Engineer: What is the target, and where does the binder sit?

Analyst: It is a peptidase S24/S26A/S26B/S26C domain-containing protein, possibly just one domain of it. The site is mostly helical, with neighbouring strands and loops.

Engineer: The target sequence is: MSDFAERLQLAIKQAGSNPSKVAEAVNVTAQATQKWKKGQISVDTLTNVIKEIGVDANWLLLGEQANQNQVNNQHGYIGGSVSQSVVNNYASQLTGDDDWLTIINNDMFPAFAIGDCVRIDAKKEAQAGNYVYVDCEGKKMLRKYRPKGFDEHGTPYTHLVAENDDYPVIDSRHQAFTVLGVAVEHKRKLV

The starting binder, a three-helix miniprotein, is: SMFMIEVLQNAAQRVEPGDRAVALRLIRKAQEARSAEEQDYYLAKAIEFLLEVGKEMARRRQQ

A model of the two together, with the target as the first chain:
């Protein structure tokens, strides 16, 4: 079992980096990295480090919680967090400062992996082939935008397609959704 | 910032209801903060709390 400091060091290593390179990228001194080894890191620096290396923040903060969350699924109606975690397997909401979305589930895999960051432009008009951030029946998600044609009344309709084939196509004729913005930048660690 | 608030809200959904209520209260205080220093204070408290919850959950697995 690892503690927070150990998970942070592991995440930096798995990102193909080291503490000094990460410190430079987030504009802090190399001396600050010695505090990270003790689990001492400011909120602002931690925010920027998570964005920089694209780590799963739930794993970073809570550790290896997947098995405990699966156990808690069986107690969802008594207010267990695992039932709400299942509901929350969609992408994060927009951030106010950066308009960056953190990918937190596998519905867009392999194009987007958990921990990837995507910048959403709320003012850009969606076009075919764009990735769009949408609100569908109270759930927020990232999907591929596929205008398909016209229905029997001459009204245009659209599919929202997950990159992961295990997820169903959303068809505007059957499910209402609102486009919240268009994905315009993708930050991903390659190795 | 709003990024860390959303991250912490998502993490809070993964813990038991009693612990979630505490985390969400701290996060709400950060959302209502009047200064960057106050917001960072409550975000730090929420992070510290969730780190302790994670440790406690790991200890329960060992038993």
């Amino acid at each position: 079992m690892s503690d927070f400091a150990e998970r942070l060091q592991l995440a930096i290593k798995q990102a193909g980096s080291n503490p000094s390179k990460v410190a430079e990228a987030v504009n802090v001194t190399a001396q600050a990295t010695q505090k990270w080894k003790k689990g001492q890191i400011s909120v602002d620096t931690l925010t920027n480090v998570i964005k920089e290396i694209g780590v799963d923040a739930n794993w970073l903060l809570l550790g290896e919680q997947a098995n405990q969350n699966q156990v808690n699924n069986q107690h969802g109606y008594i207010g267990g967090s695992v039932s709400q975690s299942v509901v929350n397997n969609y992408a994060s909401q927009l951030t106010g400062d950066d308009d960056w979305l953190t990918i937190i589930n596998n519905d867009m895999f392999p194009a987007f992996a958990i921990g990837d960051c995507v910048r959403i432009d709320a003012k850009k008009e969606a076009q075919a082939g764009n990735y769009v951030y949408v609100d569908c029946e109270g759930k927020k998600m990232l999907r591929k935008y596929r205008p398909k044609g016209f229905d029997e009344h001459g009204t245009p309709y659209t599919h929202l397609v997950a990159e992961n084939d295990d997820y169903p196509v959303i068809d505007s004729r059957h499910q209402a959704f609102t486009v919240l913005g268009v994905a315009v930048e993708h930050k991903r660690k390659l190795v | 910032s709003m990024f860390m608030i959303e991250v912490l809200q998502n993490a809070a959904q993964r813990v038991e209801p009693g612990d979630r209520a505490v985390a969400l209260r701290l996060i709400r205080k950060a959302q209502e903060a009047r200064s960057a220093e106050e917001q960072d204070y409550y975000l730090a408290k929420a992070i510290e709390f969730l780190l302790e919850v994670g440790k406690e959950m790991a200890r329960r697995r060992q038993q």

Analyst: Every structure and change in binding here is computed, not measured. Each step is compared with the template, the best design so far, which changes only when a variant beats it.

Engineer: The first step is N10S, G54P and M57F. Binder N10 grazes target N58 and I104, G54 grazes target L62, and M57 rests on target Q65. Do these substitutions improve predicted binding?

Analyst: No, they make it far worse, leaving no reliable pose. Proline may disrupt helix 3, though the three effects cannot be separated.

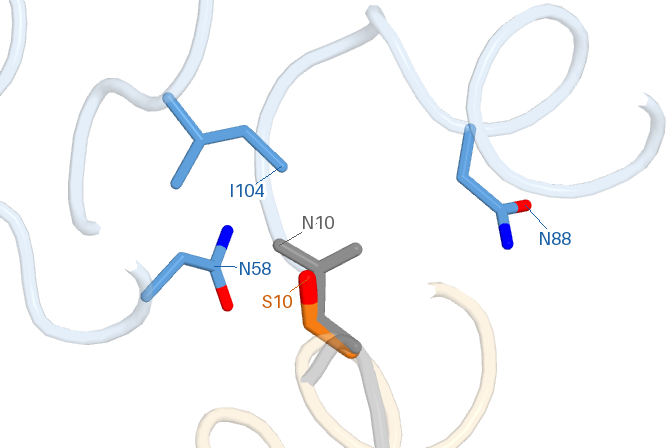
N10S overlaid on the template's pose near target N58 and I104, with the old side chain gray, the new one orange and target residues blue. Each close-up shows one of several predicted models, with close polar atoms joined by dashes; the description keeps to bonds found in a majority of the models.

Engineer: Next come P17E, L50V and M57H. Binder P17 has no steady contact, L50 lies against target L62, and M57 against target Q65. Tell me if they compromise predicted binding.

Analyst: Yes, it is compromised. The pose shifts, with binder V50 touching target L61 and L62, H57 still on target Q65, and E17 free. These contacts don't explain the loss.

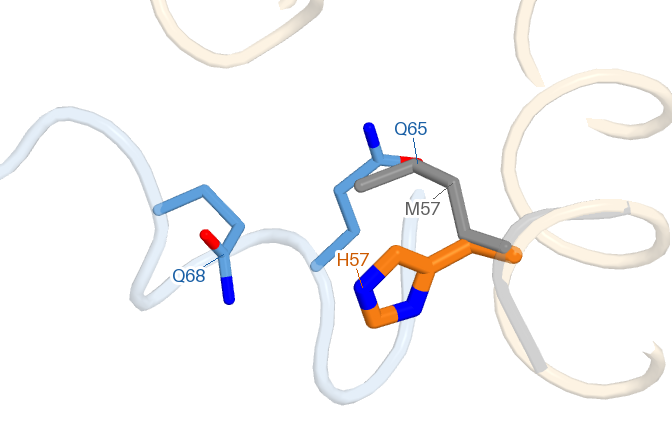
M57H beside target Q65 and Q68.

Engineer: Judge M2T, L43W and M57H together. Binder M2 has no steady contact, L43 meets target V43, and M57 meets target Q65. Does predicted binding drop?

Analyst: Yes, sharply, and no dependable pose emerges. The previous variant keeps a pose with H57, so I suspect the bulky tryptophan crowds target V43.

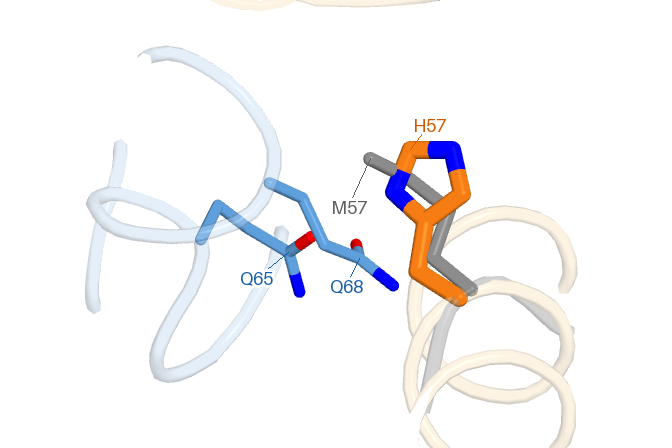
M57H overlaid on the template's pose near target Q65 and Q68.

Engineer: Explain what R20H with L43V does. Binder R20 has no lasting contact, while L43 sits against target V43.

Analyst: The pair severely impairs predicted binding, and the binder cannot be placed with confidence. Valine may be too short where tryptophan seems too large, although neither is tested alone.

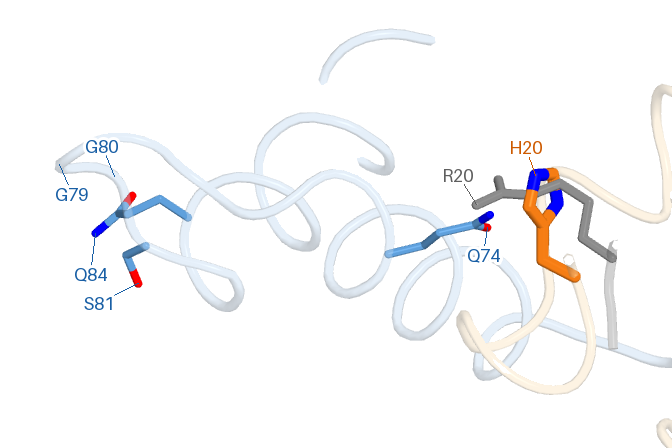
R20H with target Q74, S81 and Q84.

Engineer: Binder A12 has no steady partner, and G54 only brushes target L62. Does A12L with G54N improve predicted binding?

Analyst: No, it makes it worse. Binder N54 touches target L62 and hydrogen-bonds to its backbone, while L12 stays free. But the pose shifts, and binder R14 and V15 lose their packing on target N58 and L62, respectively. The new contacts may not repay those losses.

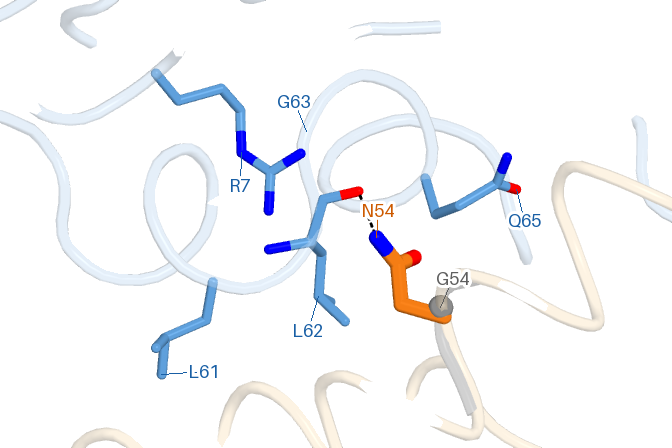
G54N near target L61, L62 and G63.

Engineer: Now F3W and E6D. Binder F3 lies against target T47, I50 and K51, and E6 has no steady contact. Tell me if they compromise predicted binding.

Analyst: Yes, it suffers. Binder W3 keeps the same partners in a shifted pose, and D6 finds none. The larger ring may fit less well, or aspartate may weaken helix 1.

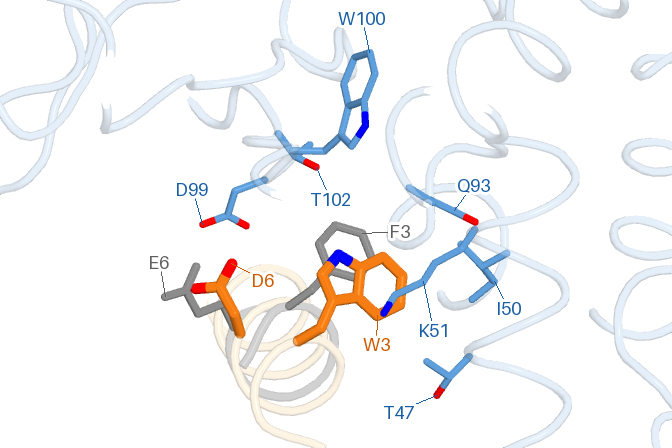
F3W and E6D with target T47, I50, K51 and T102.

Engineer: Judge R14M with R61K. Binder R14 leans on target N58 and L62, and R61 skims target M1, E64 and Q68. Does predicted binding drop?

Analyst: No, it holds steady, so the template stays. Binder M14 keeps only target L62, and K61 has no steady contact. Methionine's nonpolar chain may stand in for arginine's stem.

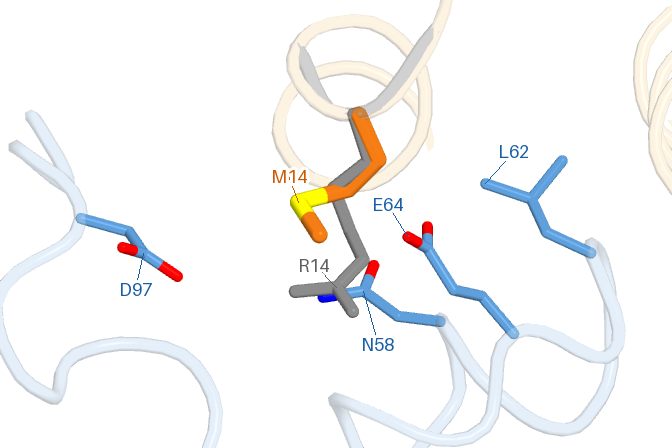
R14M near target N58, L62 and E64.

Engineer: Explain what M4Q does on its own. Binder M4 nestles against target L46 and T47.

Analyst: It greatly impairs predicted binding, with no credible pose left. Glutamine is similar in length but polar, so this spot probably needs a hydrophobic side chain.

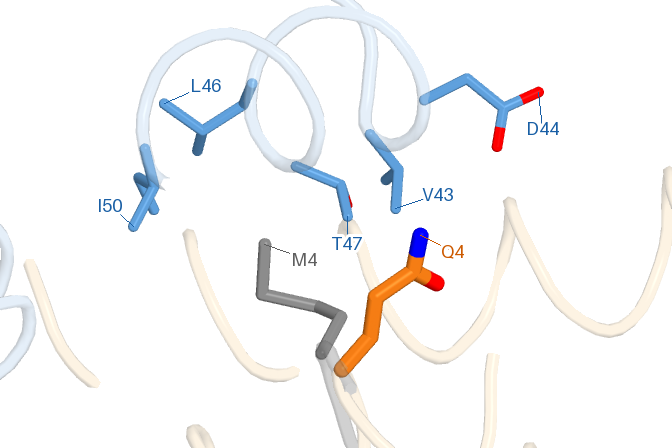
M4Q overlaid on the template's pose near target L46 and T47.

Engineer: Binder P17, in helix 2, makes no steady target contact. Does P17R improve predicted binding?

Analyst: No, it's roughly neutral, and it isn't kept. The pose shifts, but arginine finds no partner either, as fits a position away from the interface.

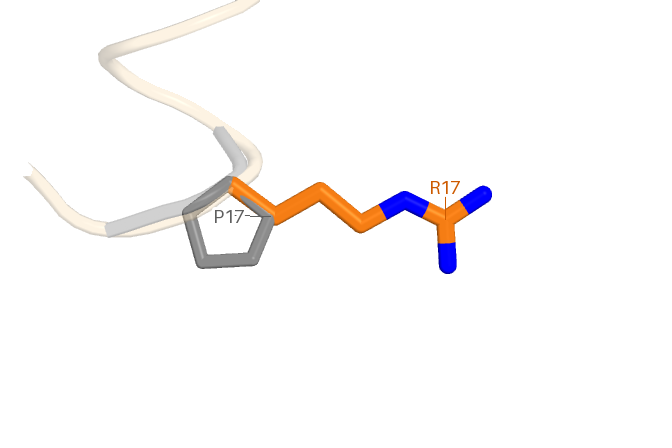
P17R, with no target residue close enough to draw.

Engineer: Take E6Q and V15I. Binder E6 has no stable contact, and V15, in the loop after helix 1, touches target L62. Tell me if they compromise predicted binding.

Analyst: They don't; they strengthen it, and this variant becomes the template. In the shifted pose, binder I15 still meets target L62, and Q6 has no steady partner. Isoleucine may cover the leucine better, or removing a negative charge may help.

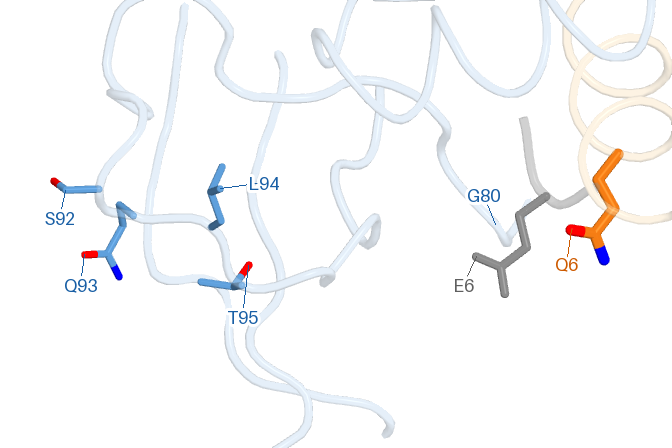
E6Q near target Q93, L94 and T95.

Engineer: Judge F3M, M4Q and L8V. Binder F3 contacts target T47, I50 and K51, M4 contacts target L46 and T47, and L8 grazes target L61. Does predicted binding drop?

Analyst: Yes, steeply, and no reliable pose remains. M4Q does this alone on the earlier template, so it could account for the whole loss.

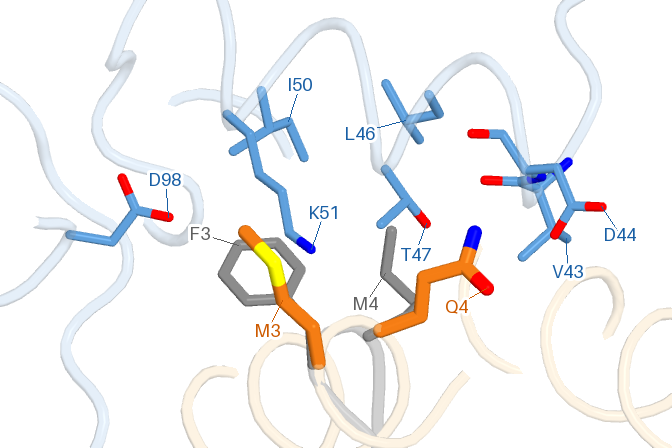
M4Q and F3M overlaid on the template's pose near target L46, T47, I50 and K51.

Engineer: Explain what S1P, R14M and L51W do. Binder S1 brushes target T47, R14 rests on target N58, and L51 sits against target F4 and L61.

Analyst: They badly impair predicted binding, leaving the pose undetermined. R14M is tolerated earlier, so my suspicion falls on tryptophan overfilling the space at target F4 and L61, though S1P may contribute.

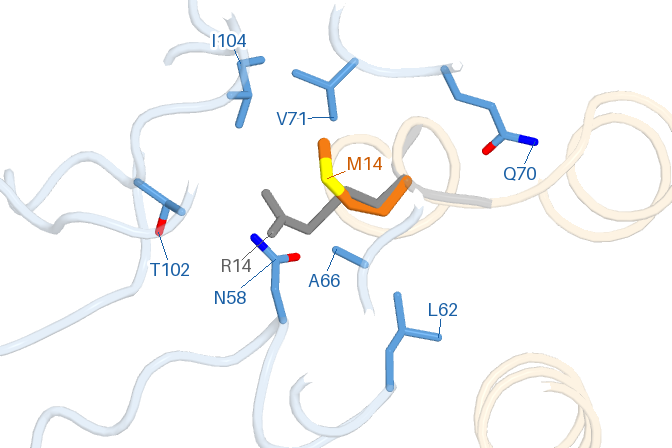
R14M overlaid on the template's pose near target N58 and L62.

Engineer: Binder A11 makes a backbone hydrogen bond with target N58. Does A11L improve predicted binding?

Analyst: No, it makes it much worse. Leucine reaches target A57, N58, L61 and L62, but the pose shifts, the hydrogen bond goes, and binder V7 leaves target A57. Leucine may be too long, pushing helix 1 out of place.

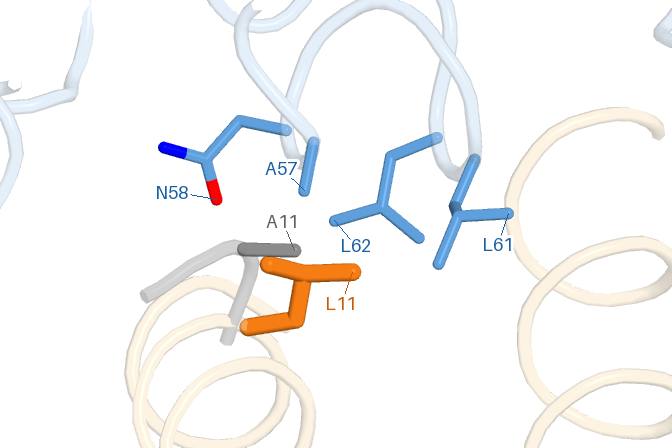
A11L among target A57, N58, L61 and L62.

Engineer: Binder D40 lies close to target D44, another negative charge. Tell me if D40N compromises predicted binding.

Analyst: It doesn't; it strengthens it, and N40 joins the template. Asparagine hydrogen-bonds to target D44 and rests on target V43. A neutral amide of similar size apparently turns repulsion into attraction.

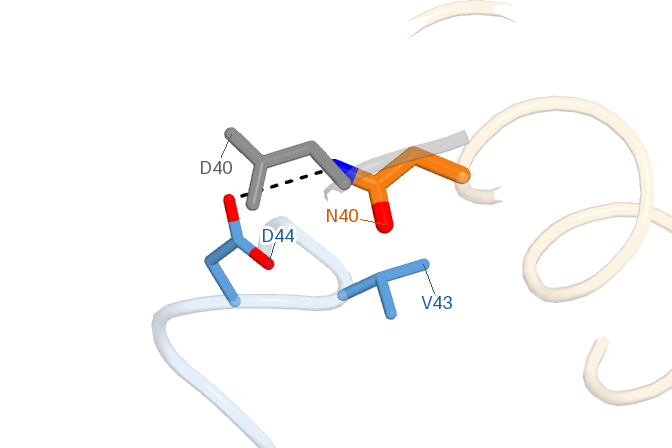
D40N beside target V43 and D44.

Engineer: Judge E48D, where binder E48 has no steady target contact. Does predicted binding drop?

Analyst: No, it holds steady, and the template keeps E48. Aspartate preserves the charge and also lacks a partner. The shifted pose brings binder Q62 onto target M1, with no evident benefit.

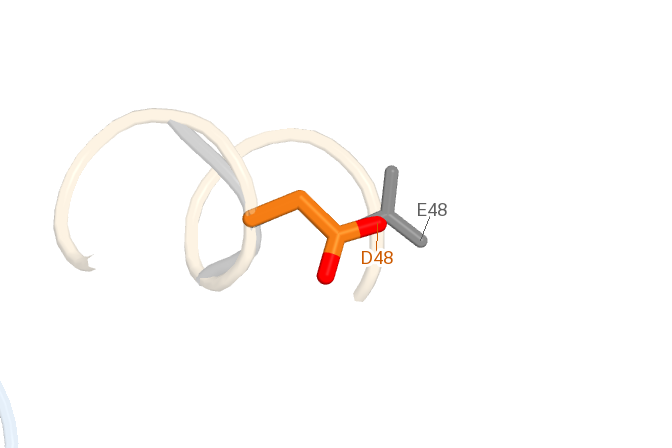
E48D, with no target residue within drawing distance.

Engineer: Explain what A11V, L24E and Y41F do. Binder A11 has its backbone hydrogen bond with target N58, while L24 and Y41 have no steady contacts.

Analyst: They enhance predicted binding, and all three enter the template. Binder V11 meets target A57, N58, L61 and L62, while E24 and F41 stay off the interface. As the pose shifts, binder F3 gains target T102 and I104, V7 moves from target A57 to I104, and L50 leaves target L62. Valine touches the same residues as leucine, so its shorter shape may fit better, but the other two substitutions could share the credit.

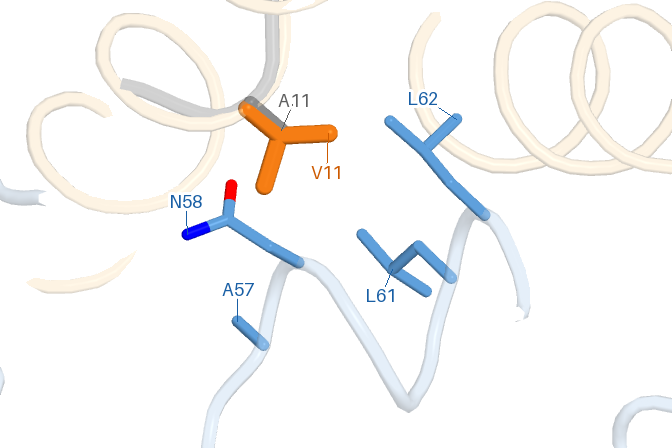
A11V among target A57, N58, L61 and L62.

Engineer: Binder F3 now contacts target T47, I50, K51, T102, I104 and I114, and I15 contacts target L62. Does F3Y with I15E improve predicted binding?

Analyst: No, it makes it far worse. Binder Y3 keeps only target T47, I50 and K51, and V7 and N10 both lose target I104. Binder E15 stays on target L62. The added hydroxyl and charge may each suit these largely nonpolar surroundings poorly.

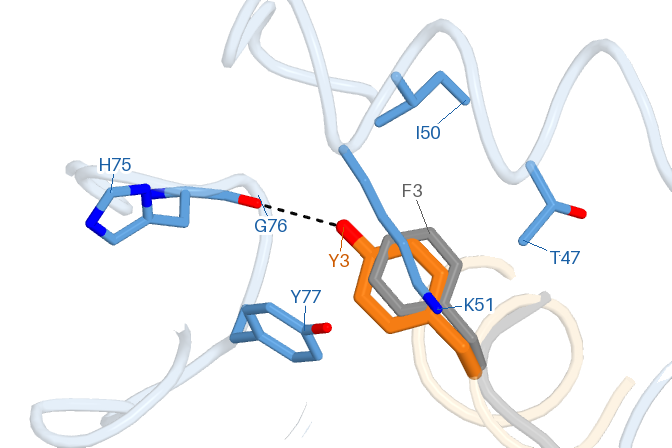
F3Y near target T47, I50 and K51.

Engineer: Consider F3S, R14L and N40T. Binder F3 has those same partners. R14 rests on target N58 and L62 and forms a salt bridge with target E64, though it lies near the positive target K139. N40 touches target V43 and hydrogen-bonds to target D44. Tell me if these compromise predicted binding.

Analyst: Yes, heavily. Binder S3 has no steady contact, L14 touches target N58, L62 and A66 without the salt bridge, and T40 only grazes its partners. Helix 1 also loses contacts with target L46 and I104. Losing the aromatic ring probably matters most, but nothing isolates it.

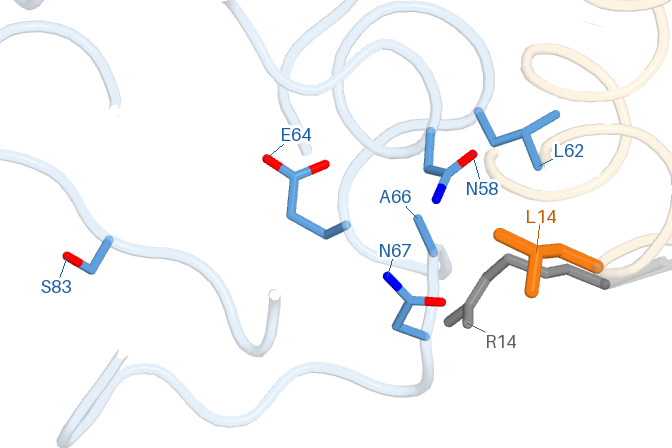
R14L near target N58, L62, E64 and A66.

Engineer: Which design comes out best?

Analyst: The template carrying E6Q, A11V, V15I, L24E, D40N and Y41F. Its predicted binding is far better than the starting binder's, and its interface is modelled with confidence.

Its sequence is: SMFMIQVLQNVAQRIEPGDRAVAERLIRKAQEARSAEEQNFYLAKAIEFLLEVGKEMARRRQQ

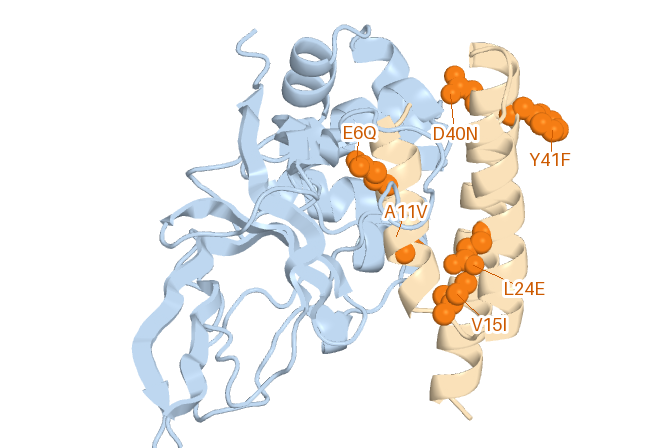
The final complex, with the target pale blue, the binder pale orange and the side chains that differ from the start as orange spheres.

Engineer: What does this target want from a binder?

Analyst: The predictions favor closely sized hydrophobic side chains along helix 1. Binder F3 bridges the target's helix at T47, I50 and K51 and its T102, I104 and I114 surface. Binder M4 covers target L46 and T47, and V7 and N10 rest on target I104. Compact binder V11 fits among target A57, N58, L61 and L62, with I15 also on that last leucine. In helix 3, they favor binder L43 against target V43, and binder L51 against target F4 and L61.

Neutral amides supply hydrogen bonds, from binder N40 to target D44 and, in the best design, from binder Q6 to target T102. Binder R14 pairs with target E64, though methionine is tolerated there on the starting design.

The clearest things to avoid are glutamine at binder position 4, leucine at 11 and a negative charge at 40. Combined substitutions also caution against replacing binder F3, resizing L43 or L51, putting a charge at 15, or placing proline within helix 3.